The target is UPF0235 protein KKG35_11820, a bacterial protein.

Target sequence: MPYLSAGGDNAVLLEIYVQPKSSKNRVCGIHNRMLKIAITAPPVDGKANSQITAFLAKLFRVPKSAVTLVSGLQGRTKKVSVSGINLEQARAVLSTIL

Starting binder, a nanobody numbered straight along the chain: QVQLVESGGGSVQPGGSLRLSCVVSGYTSDLAYIGWFRQVPGKGLEWVSGINVRRDIAYYADSVKGRFTISQDNAKNTVYLQMNSLKPEDTAMYYCAALLVDEETGEISDYWGKGTQVTVSS

A model of the two together, with the target as the first chain:
Amino acid sequence: MPYLSAGGDNAVLLEIYVQPKSSKNRVCGIHNRMLKIAITAPPVDGKANSQITAFLAKLFRVPKSAVTLVSGLQGRTKKVSVSGINLEQARAVLSTIL
Amino acid sequence: QVQLVESGGGSVQPGGSLRLSCVVSGYTSDLAYIGWFRQVPGKGLEWVSGINVRRDIAYYADSVKGRFTISQDNAKNTVYLQMNSLKPEDTAMYYCAALLVDEETGEISDYWGKGTQVTVSS
């Protein structure tokens, strides 16, 4: 999983590619070694970033505050930290949707 | 709606075994993942184990690997957590949680059980 790495003992890092203005929020697969995520929000970064944070928090069963955009606040390519989980838990969840 | 009911908790001595059950009822065609989580009062929720229901692939936290085994019986819509070589630090409320993924749309839904208490003490 090239888009997934350790962010410490109890955190992971995700490299994601965002597809805005989609009909549904969902994981679309892999794009250029990144996790491709569709969201309904328009490409206004504030709205898109909020939807990404909420979607990932729900997917990994962590509080929204545990999901932090590390880079790419203004772009479609983003690095996201998810605290409160480890690599094995993240692999388990992502395997069900890819 | 989907409901999850845990059972099989109880009190055991260190080195003992327990088998937890998570029975899933309701609309389960989109069921993709069942996870076990535990919580000690005053501490955060800790992931223990999970199973990709569709592929029957099991995953474990390092703290339980080799001692716990997750499995499923699809005919009974039940996921099990066999807990062997139990330690006092395994004492917690154990929850099962389901992740449903709509195969056509990719929409995600999640559900939680009420929990079952596991107590390991000498």
């Amino acid at each position: 999983m090239p888009y997934l790495s350790a962010g410490g003992d109890n955190a992971v890092l995700l490299e994601i590619y965002v597809q805005p203005k989609s009909s549904k929020n969902r994981v679309c697969g892999i794009h250029n070694r990144m996790l491709k995520i569709a969201i309904t929000a328009p490409p206004v970064d504030g709205k898109a970033n909020s939807q990404i944070t909420a979607f990932l928090a729900k997917l990994f069963r962590v509080p929204k505050s545990a999901v932090t955009l590390v880079s790419g606040l203004q772009g479609r390519t983003k690095k996201v930290s998810v605290s409160g989980i480890n690599l094995e838990q993240a692999r388990a969840v992502l395997s069900t949707i890819l | 709606q989907v409901q999850l009911v845990e059972s099989g908790g109880g009190s055991v001595q260190p080195g003992g075994s327990l088998r937890l059950s998570c029975v899933v009822s309701g609309y389960t065609s989109d069921l993709a993942y069942i996870g076990w989580f535990r919580q000690v009062p005053g501490k955060g929720l800790e992931w223990v184990s999970g199973i990709n229901v569709r592929r029957d692939i099991a995953y474990y936290a390092d703290s339980v690997k080799g001692r716990f085994t997750i499995s499923q019986d699809n005919a009974k819509n039940t996921v099990y957590l066999q807990m062997n070589s139990l330690k006092p630090e395994d004492t917690a409320m154990y929850y099962c949680a389901a992740l449903l993924v709509d195969e056509e749309t990719g929409e995600i839904s999640d559900y939680w059980g009420k929990g079952t208490q596991v107590t390991v003490s000498s």

How each change fared was inferred from how a structure prediction model scored the interface, so structures and outcomes alike are computed, not measured.

The first round made the change Glu107Trp in the binder's third binding loop, CDR3. Judged against the template, here the starting design, the variant's predicted hold on the target was looser. Glu107 had made only slight contact with the target's Asn25, and the model could not place Trp107 with confidence. A likely reason is bulk: a large aromatic ring had to fit where a smaller, charged side chain had sat at the edge of the contact. The template stayed as it was.

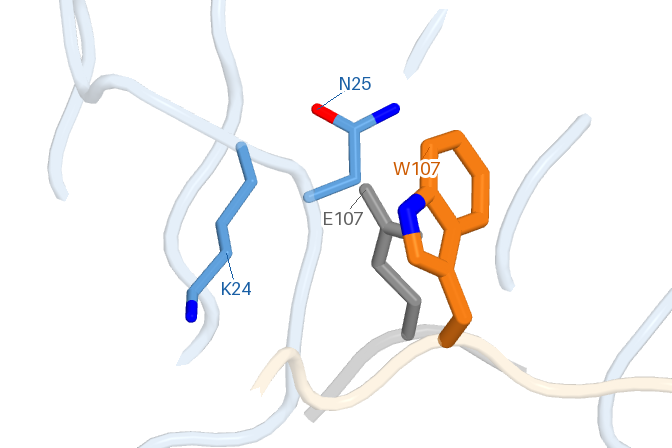
Close-up of Glu107Trp near the target's Lys24 and Asn25, with the old side chain in gray, the new one in orange and the target's residues in blue. Each close-up shows one of several predicted models, with close polar atoms joined by dashes; the text follows the consensus of the predictions, so the two can differ.

The second round turned to CDR1 with Ala32Tyr. Set against the template, the substitution was predicted to underperform. Ala32 lay lightly against the target's Thr96, and no reliable position emerged for the tyrosine. The side chain grew from a single methyl group to a full aromatic ring, and the likely trouble is that there was little room for it. Ala32 was kept.

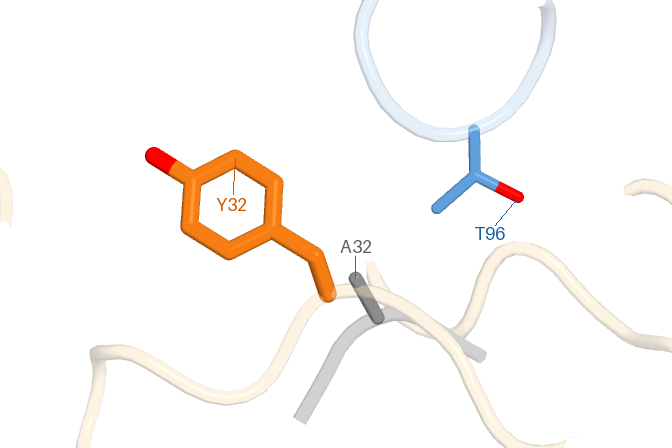
Close-up of Ala32Tyr beside the target's Thr96.

Next came Arg54His, in CDR2. Honestly, the mutant looked like a step backward in the prediction. Arg54 had only brushed the target's Thr96, and the shorter histidine was not placed with any certainty. With so little contact to begin with, the contacts don't explain the loss. Arg54 stayed in the template.

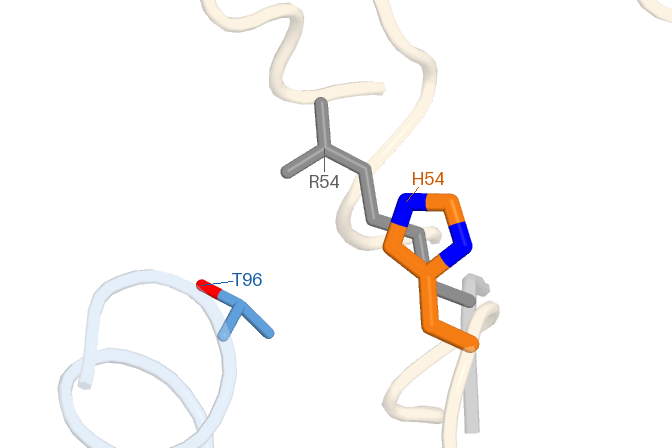
Close-up of Arg54His beside the target's Thr96.

One residue along CDR2, the fourth round made the change Arg55Leu. Judged against the template, the variant's predicted hold was looser. Arg55 touched the target's Leu98 lightly, at the very end of the target chain, and the model gave no dependable pose for Leu55. An oily side chain might have been expected to suit a leucine neighbor, so matching one residue was evidently not enough; perhaps the arginine's charge or polarity mattered more. Arg55 was retained.

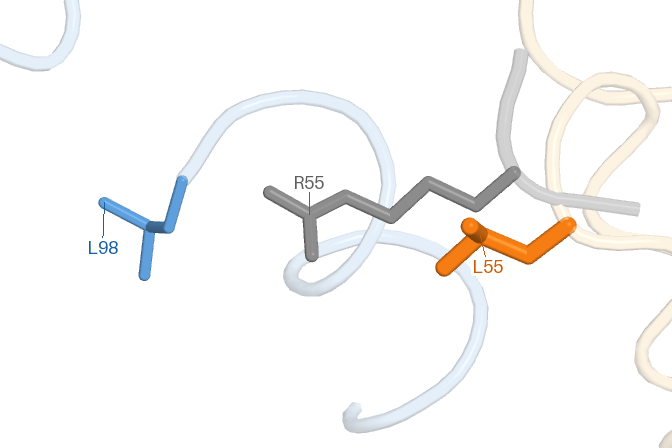
Close-up of Arg55Leu beside the target's Leu98.

The fifth round returned to CDR1 with Ala32Leu. In standing against the template, this substitution too was predicted to underperform. The starting contact was the same light touch on the target's Thr96, and Leu32 could not be positioned confidently. Leucine is smaller than tyrosine and has no ring, yet it fared worse than alanine as well, which fits the inference that size is the difficulty here. The template was unchanged.

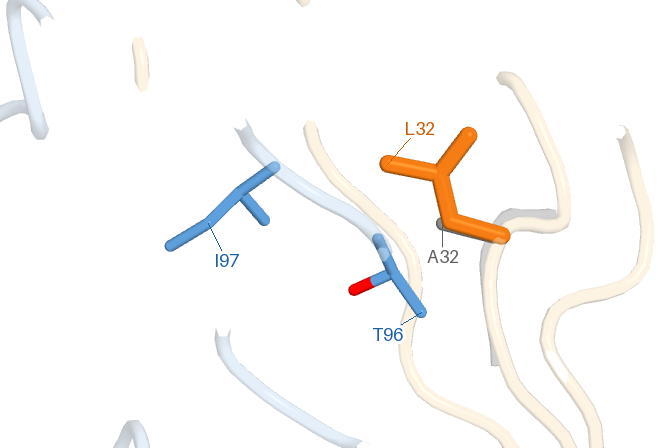
Close-up of Ala32Leu beside the target's Thr96 and Ile97.

The sixth round made the change Asn52Leu in CDR2. Honestly, it looked like a step backward in the prediction. The Asn52 side chain hydrogen-bonded to both the backbone and the side chain of the target's Ser95, and it also lay against Thr96. Leu52 had no trustworthy placement. The probable reason is simple: leucine's side chain cannot form hydrogen bonds, so those to Ser95 could not be kept. Asn52 remained.

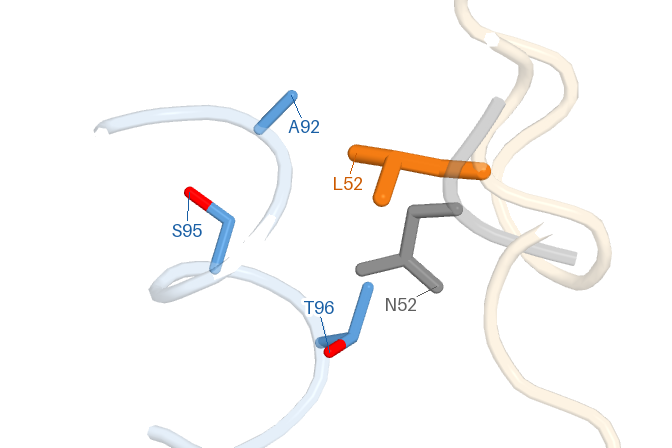
Close-up of Asn52Leu near the target's Ala92, Ser95 and Thr96.

Back in CDR3, the seventh round made the change Thr105Lys. Judged against the template, the variant's predicted hold was looser. Thr105 grazed the target's Lys24, and the model was unsure where Lys105 should go. Two lysines are both positively charged, so repulsion is a reasonable inference. Thr105 was kept.

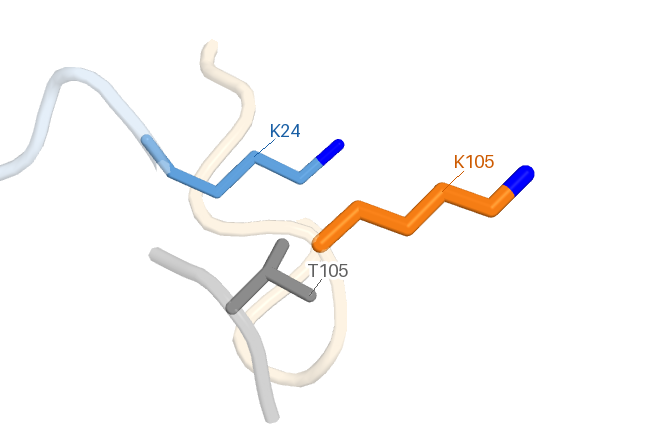
Close-up of Thr105Lys beside the target's Lys24, with the variant laid onto the earlier design's pose.

The eighth round paired a CDR2 change with a CDR3 change: Tyr59Phe/Ala98Gly. Set against the template, the pair was predicted to outperform it. Tyr59 had rested on the target's Glu88, Arg91 and Ala92 and hydrogen-bonded to Ser95. Phe59 kept its place on those three residues and lay against Ser95 instead of bonding to it. At position 98, the hydrogen bond from the binder's backbone to Arg61 was present before and after. The aromatic ring seems to be what matters at 59, with the hydroxyl dispensable, but the two changes came together and the gain cannot be assigned to either. Both were carried forward, making a new template.

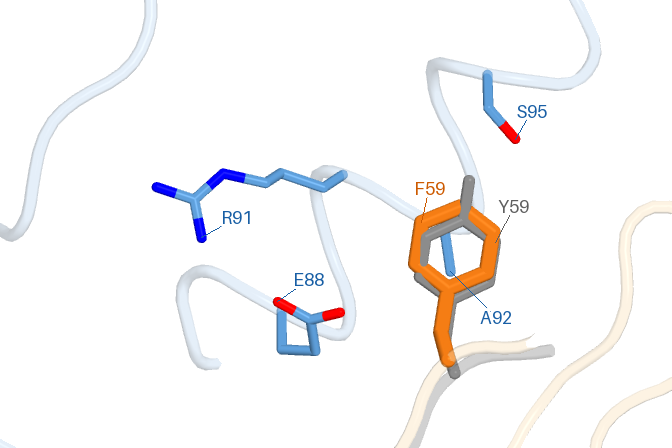
Close-up of Tyr59Phe near the target's Glu88, Arg91, Ala92 and Ser95.

The ninth round made the changes Arg55Gly/Asp110Thr, in CDR2 and CDR3. Honestly, the double mutant looked like a large step backward in the prediction. Arg55 had made slight contact with the target's Ser95 and Leu98, while Asp110 formed a salt bridge with Arg61. Neither replacement had a confident position. Threonine carries no charge, so the salt bridge could not survive, and that may be part of the loss; how much came from Gly55 is unknown. Neither change was kept.

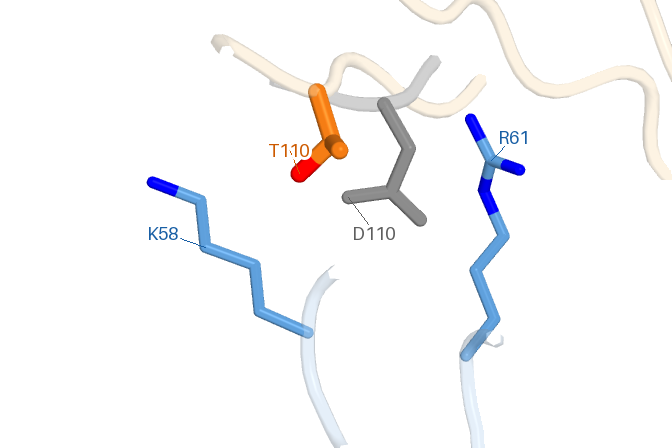
Close-up of Asp110Thr near the target's Lys58 and Arg61.

The tenth round made the change Gly106Asn in CDR3. Judged against the template, the variant's predicted hold was looser. Gly106 sat close to the target's Asn25 and Arg26 with little real contact, and Asn106 was left without a clear pose. Glycine has no side chain, so the asparagine may simply have been too large for the space. Gly106 stayed.

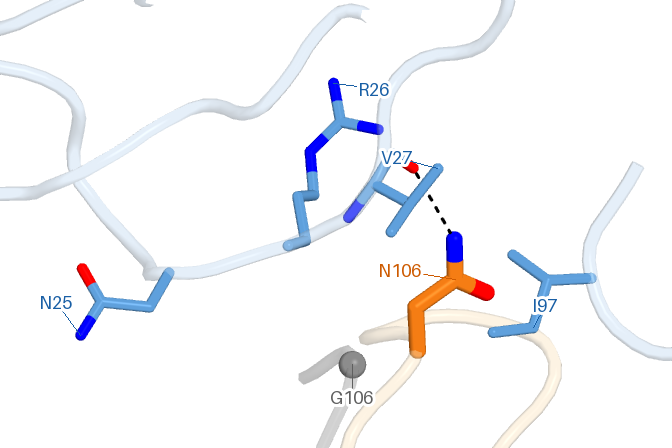
Close-up of Gly106Asn near the target's Asn25, Arg26, Val27 and Ile97.

The eleventh round changed two neighbors in CDR1, Ala32Gln/Tyr33Val. Set against the template, the pair was predicted to underperform by a wide margin. Ala32 had lain against the target's Thr96, and Tyr33 against Ala92 and Thr96. The model was confident of neither new side chain. Glutamine is larger than alanine and valine much smaller than tyrosine, so the fit may have suffered at both places, though the pair cannot show which mattered more. Both original residues were kept.

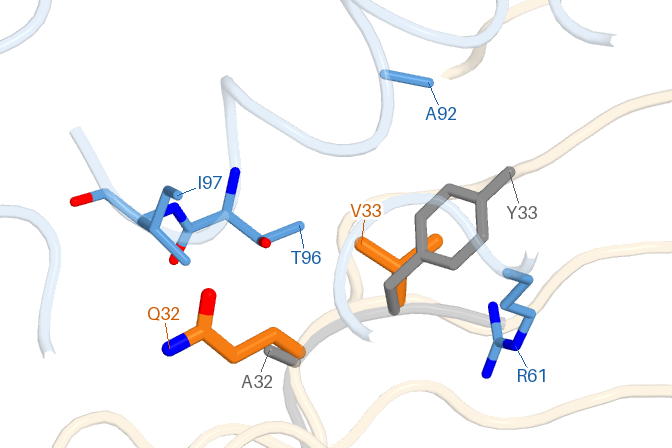
Close-up of Ala32Gln/Tyr33Val near the target's Arg61, Ala92, Thr96 and Ile97, with the variant laid onto the earlier design's pose.

The twelfth round made the changes Tyr33Ser/Arg55Gln, in CDR1 and CDR2. Honestly, the mutant looked like a step backward in the prediction. Tyr33 covered the target's Ala92 and Thr96, and Arg55 lightly met Ser95 and Leu98. Ser33 and Gln55 both lacked a settled placement. Serine is small and polar, a poor substitute for a broad ring over an alanine, which may explain some of the loss; the share due to Gln55 is open. The template did not change.

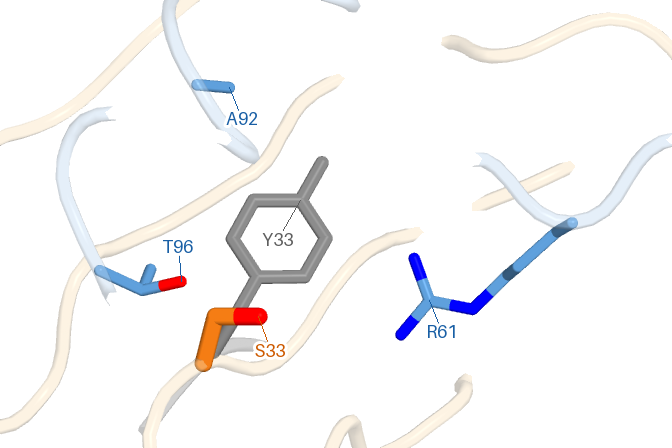
Close-up of Tyr33Ser near the target's Arg61, Ala92 and Thr96.

The thirteenth round made the change Asp110Asn in CDR3. Judged against the template, the variant's predicted hold was firmer. Asp110 had formed a salt bridge with the target's Arg61. The Asn110 side chain instead hydrogen-bonded to Arg61 and to the backbone of Lys58, and it lay against Arg61 too. Elsewhere, the binder's Leu99 lost its contact with Arg61. The new bond to Lys58 may have more than repaid the lost charge pairing. Asn110 joined the template.

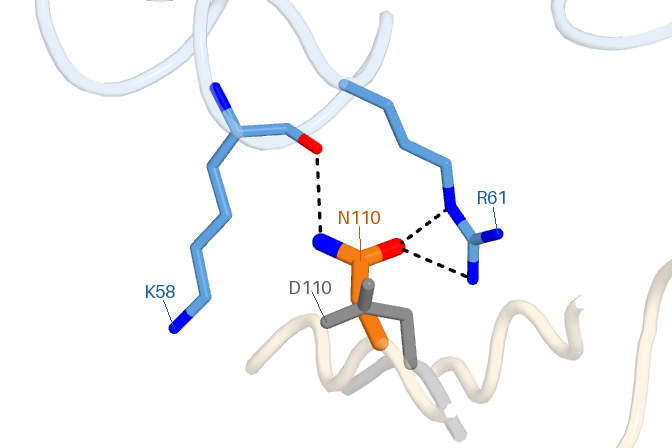
Close-up of Asp110Asn near the target's Lys58 and Arg61.

The fourteenth round made the change Val101Arg, also in CDR3. Set against the template, it was predicted to underperform by a wide margin. Val101 touched the target's Ile97, if only lightly in this template, and Arg101 had no pose the model could stand behind. A long, charged side chain is a poor match for isoleucine's oily surface, which is the likely reason. Val101 was retained.

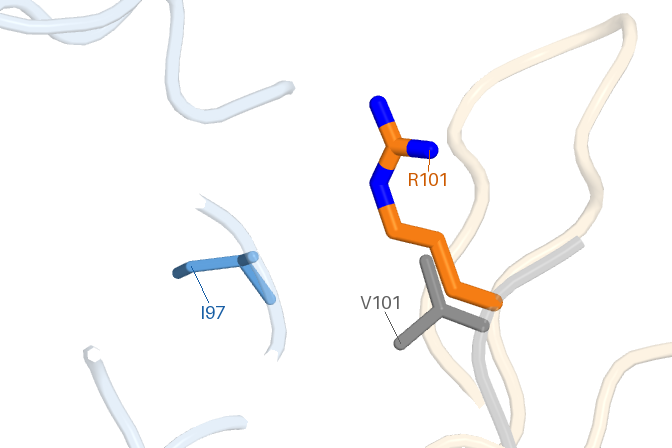
Close-up of Val101Arg beside the target's Ile97.

The fifteenth round made two CDR3 changes, Gly98Ala/Asn110Thr. Honestly, the double mutant looked like a step backward in the prediction. Position 98 kept its backbone hydrogen bond to the target's Arg61. Thr110 still lay against Arg61 but lost the hydrogen bonds Asn110 had made to Arg61 and to the backbone of Lys58. Phe59's contact with Ser95 and a backbone hydrogen bond from the binder's Glu104 to Lys24 also disappeared. The missing bonds at 110 are the likelier cause, although Ala98 was not tested alone in this template. Gly98 and Asn110 stayed.

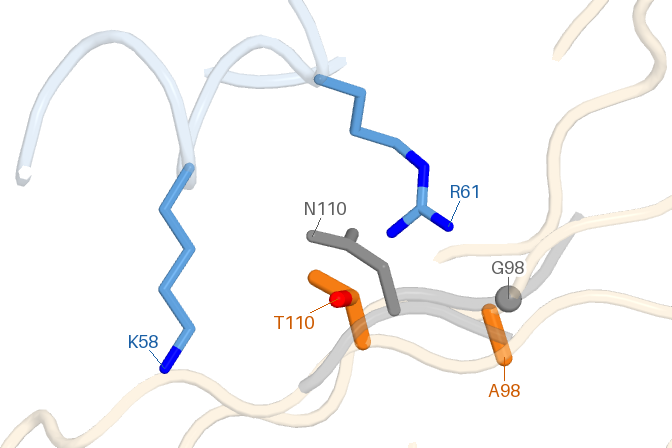
Close-up of Gly98Ala/Asn110Thr near the target's Lys58 and Arg61.

The sixteenth round made the change Tyr33Leu in CDR1. Judged against the template, the variant's predicted hold was much firmer. Leu33 lay against the same target residues as Tyr33 had: Ala92, Val93 and Thr96. The binder's Phe37 gained contact with Arg61, while Asn52 lost its contact with Thr96, and the hydrogen bonds to Arg61 from Gly98's backbone and Asn110's side chain were gone. Leucine is wholly nonpolar, which suits Ala92 and Val93, but the contacts alone don't account for so large a gain. Leu33 went into the template.

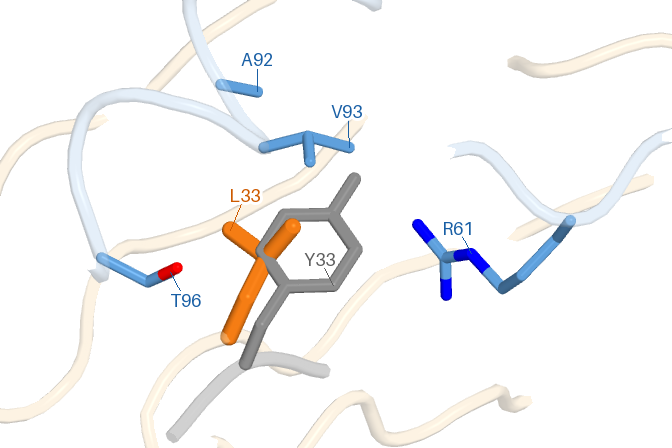
Close-up of Tyr33Leu near the target's Arg61, Ala92, Val93 and Thr96.

The seventeenth round made the changes Val101Pro/Asn110Arg in CDR3. Set against the template, the pair was predicted to underperform by a wide margin. Val101 had rested on the target's Ile97; Asn110 had hydrogen-bonded to the backbone of Lys58 and lain against Arg61. Neither Pro101 nor Arg110 could be placed reliably. Arg110 would bring positive charge close to Lys58 and Arg61, a plausible source of trouble, but proline's rigid ring may have contributed as well. Neither change was kept.

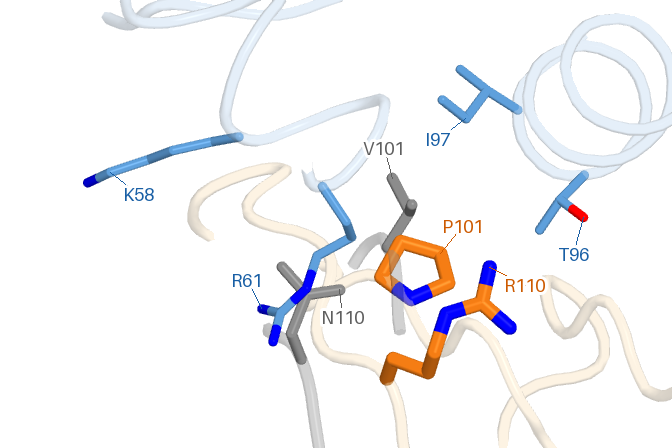
Close-up of Val101Pro/Asn110Arg near the target's Lys58, Arg61, Thr96 and Ile97.

The best design overall was therefore the one from the sixteenth round, predicted to be far better than the start. It carries Tyr33Leu, Tyr59Phe, Ala98Gly and Asp110Asn, and the model is moderately confident in its interface.

Final binder sequence: QVQLVESGGGSVQPGGSLRLSCVVSGYTSDLALIGWFRQVPGKGLEWVSGINVRRDIAFYADSVKGRFTISQDNAKNTVYLQMNSLKPEDTAMYYCAGLLVDEETGEISNYWGKGTQVTVSS

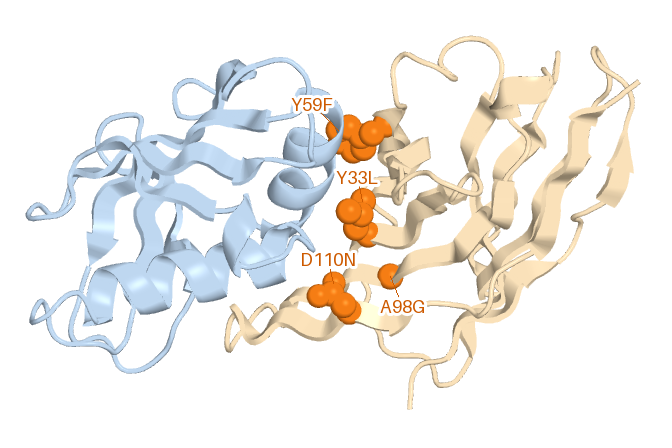
The whole final complex, with the target in pale blue, the binder in pale orange and the side chains that differ from the start shown as orange spheres.

What does this target want from a binder? The predictions favor a nonpolar side chain of good size at position 33, over Ala92, Val93 and Thr96. Leucine did best there, while serine and valine lost ground, each alongside a second change. Next to it, position 32 favors small alanine: tyrosine and leucine each failed alone, and glutamine failed in a pair.

At 59, an aromatic ring suits the surface formed by Glu88, Arg91, Ala92 and Ser95, and phenylalanine served at least as part of an improvement. Position 52 favors asparagine, whose side chain can hydrogen-bond to Ser95. Arginine looks worth keeping at 55, where it hydrogen-bonds to the backbone of Leu98 in the final model; leucine lost alone, and glycine and glutamine lost in pairs.

Near Lys58 and Arg61, position 110 favors an uncharged side chain that can hydrogen-bond, and asparagine was predicted to beat aspartate. Threonine was not an adequate stand-in in either pair that included it, so polarity alone is not enough. Valine at 101 suits Ile97, and arginine there is best avoided. Trp47, Phe37 and Ile108 also contribute contacts in the final model, but they were never varied, so their importance is untested.

Finally, the predictions advise against adding positive charge beside the target's own: lysine at 105 lost alone, and arginine at 110 lost in a pair. They also give no support for enlarging the lightly touching positions 106 and 107. Slight contact did not mean freedom to change.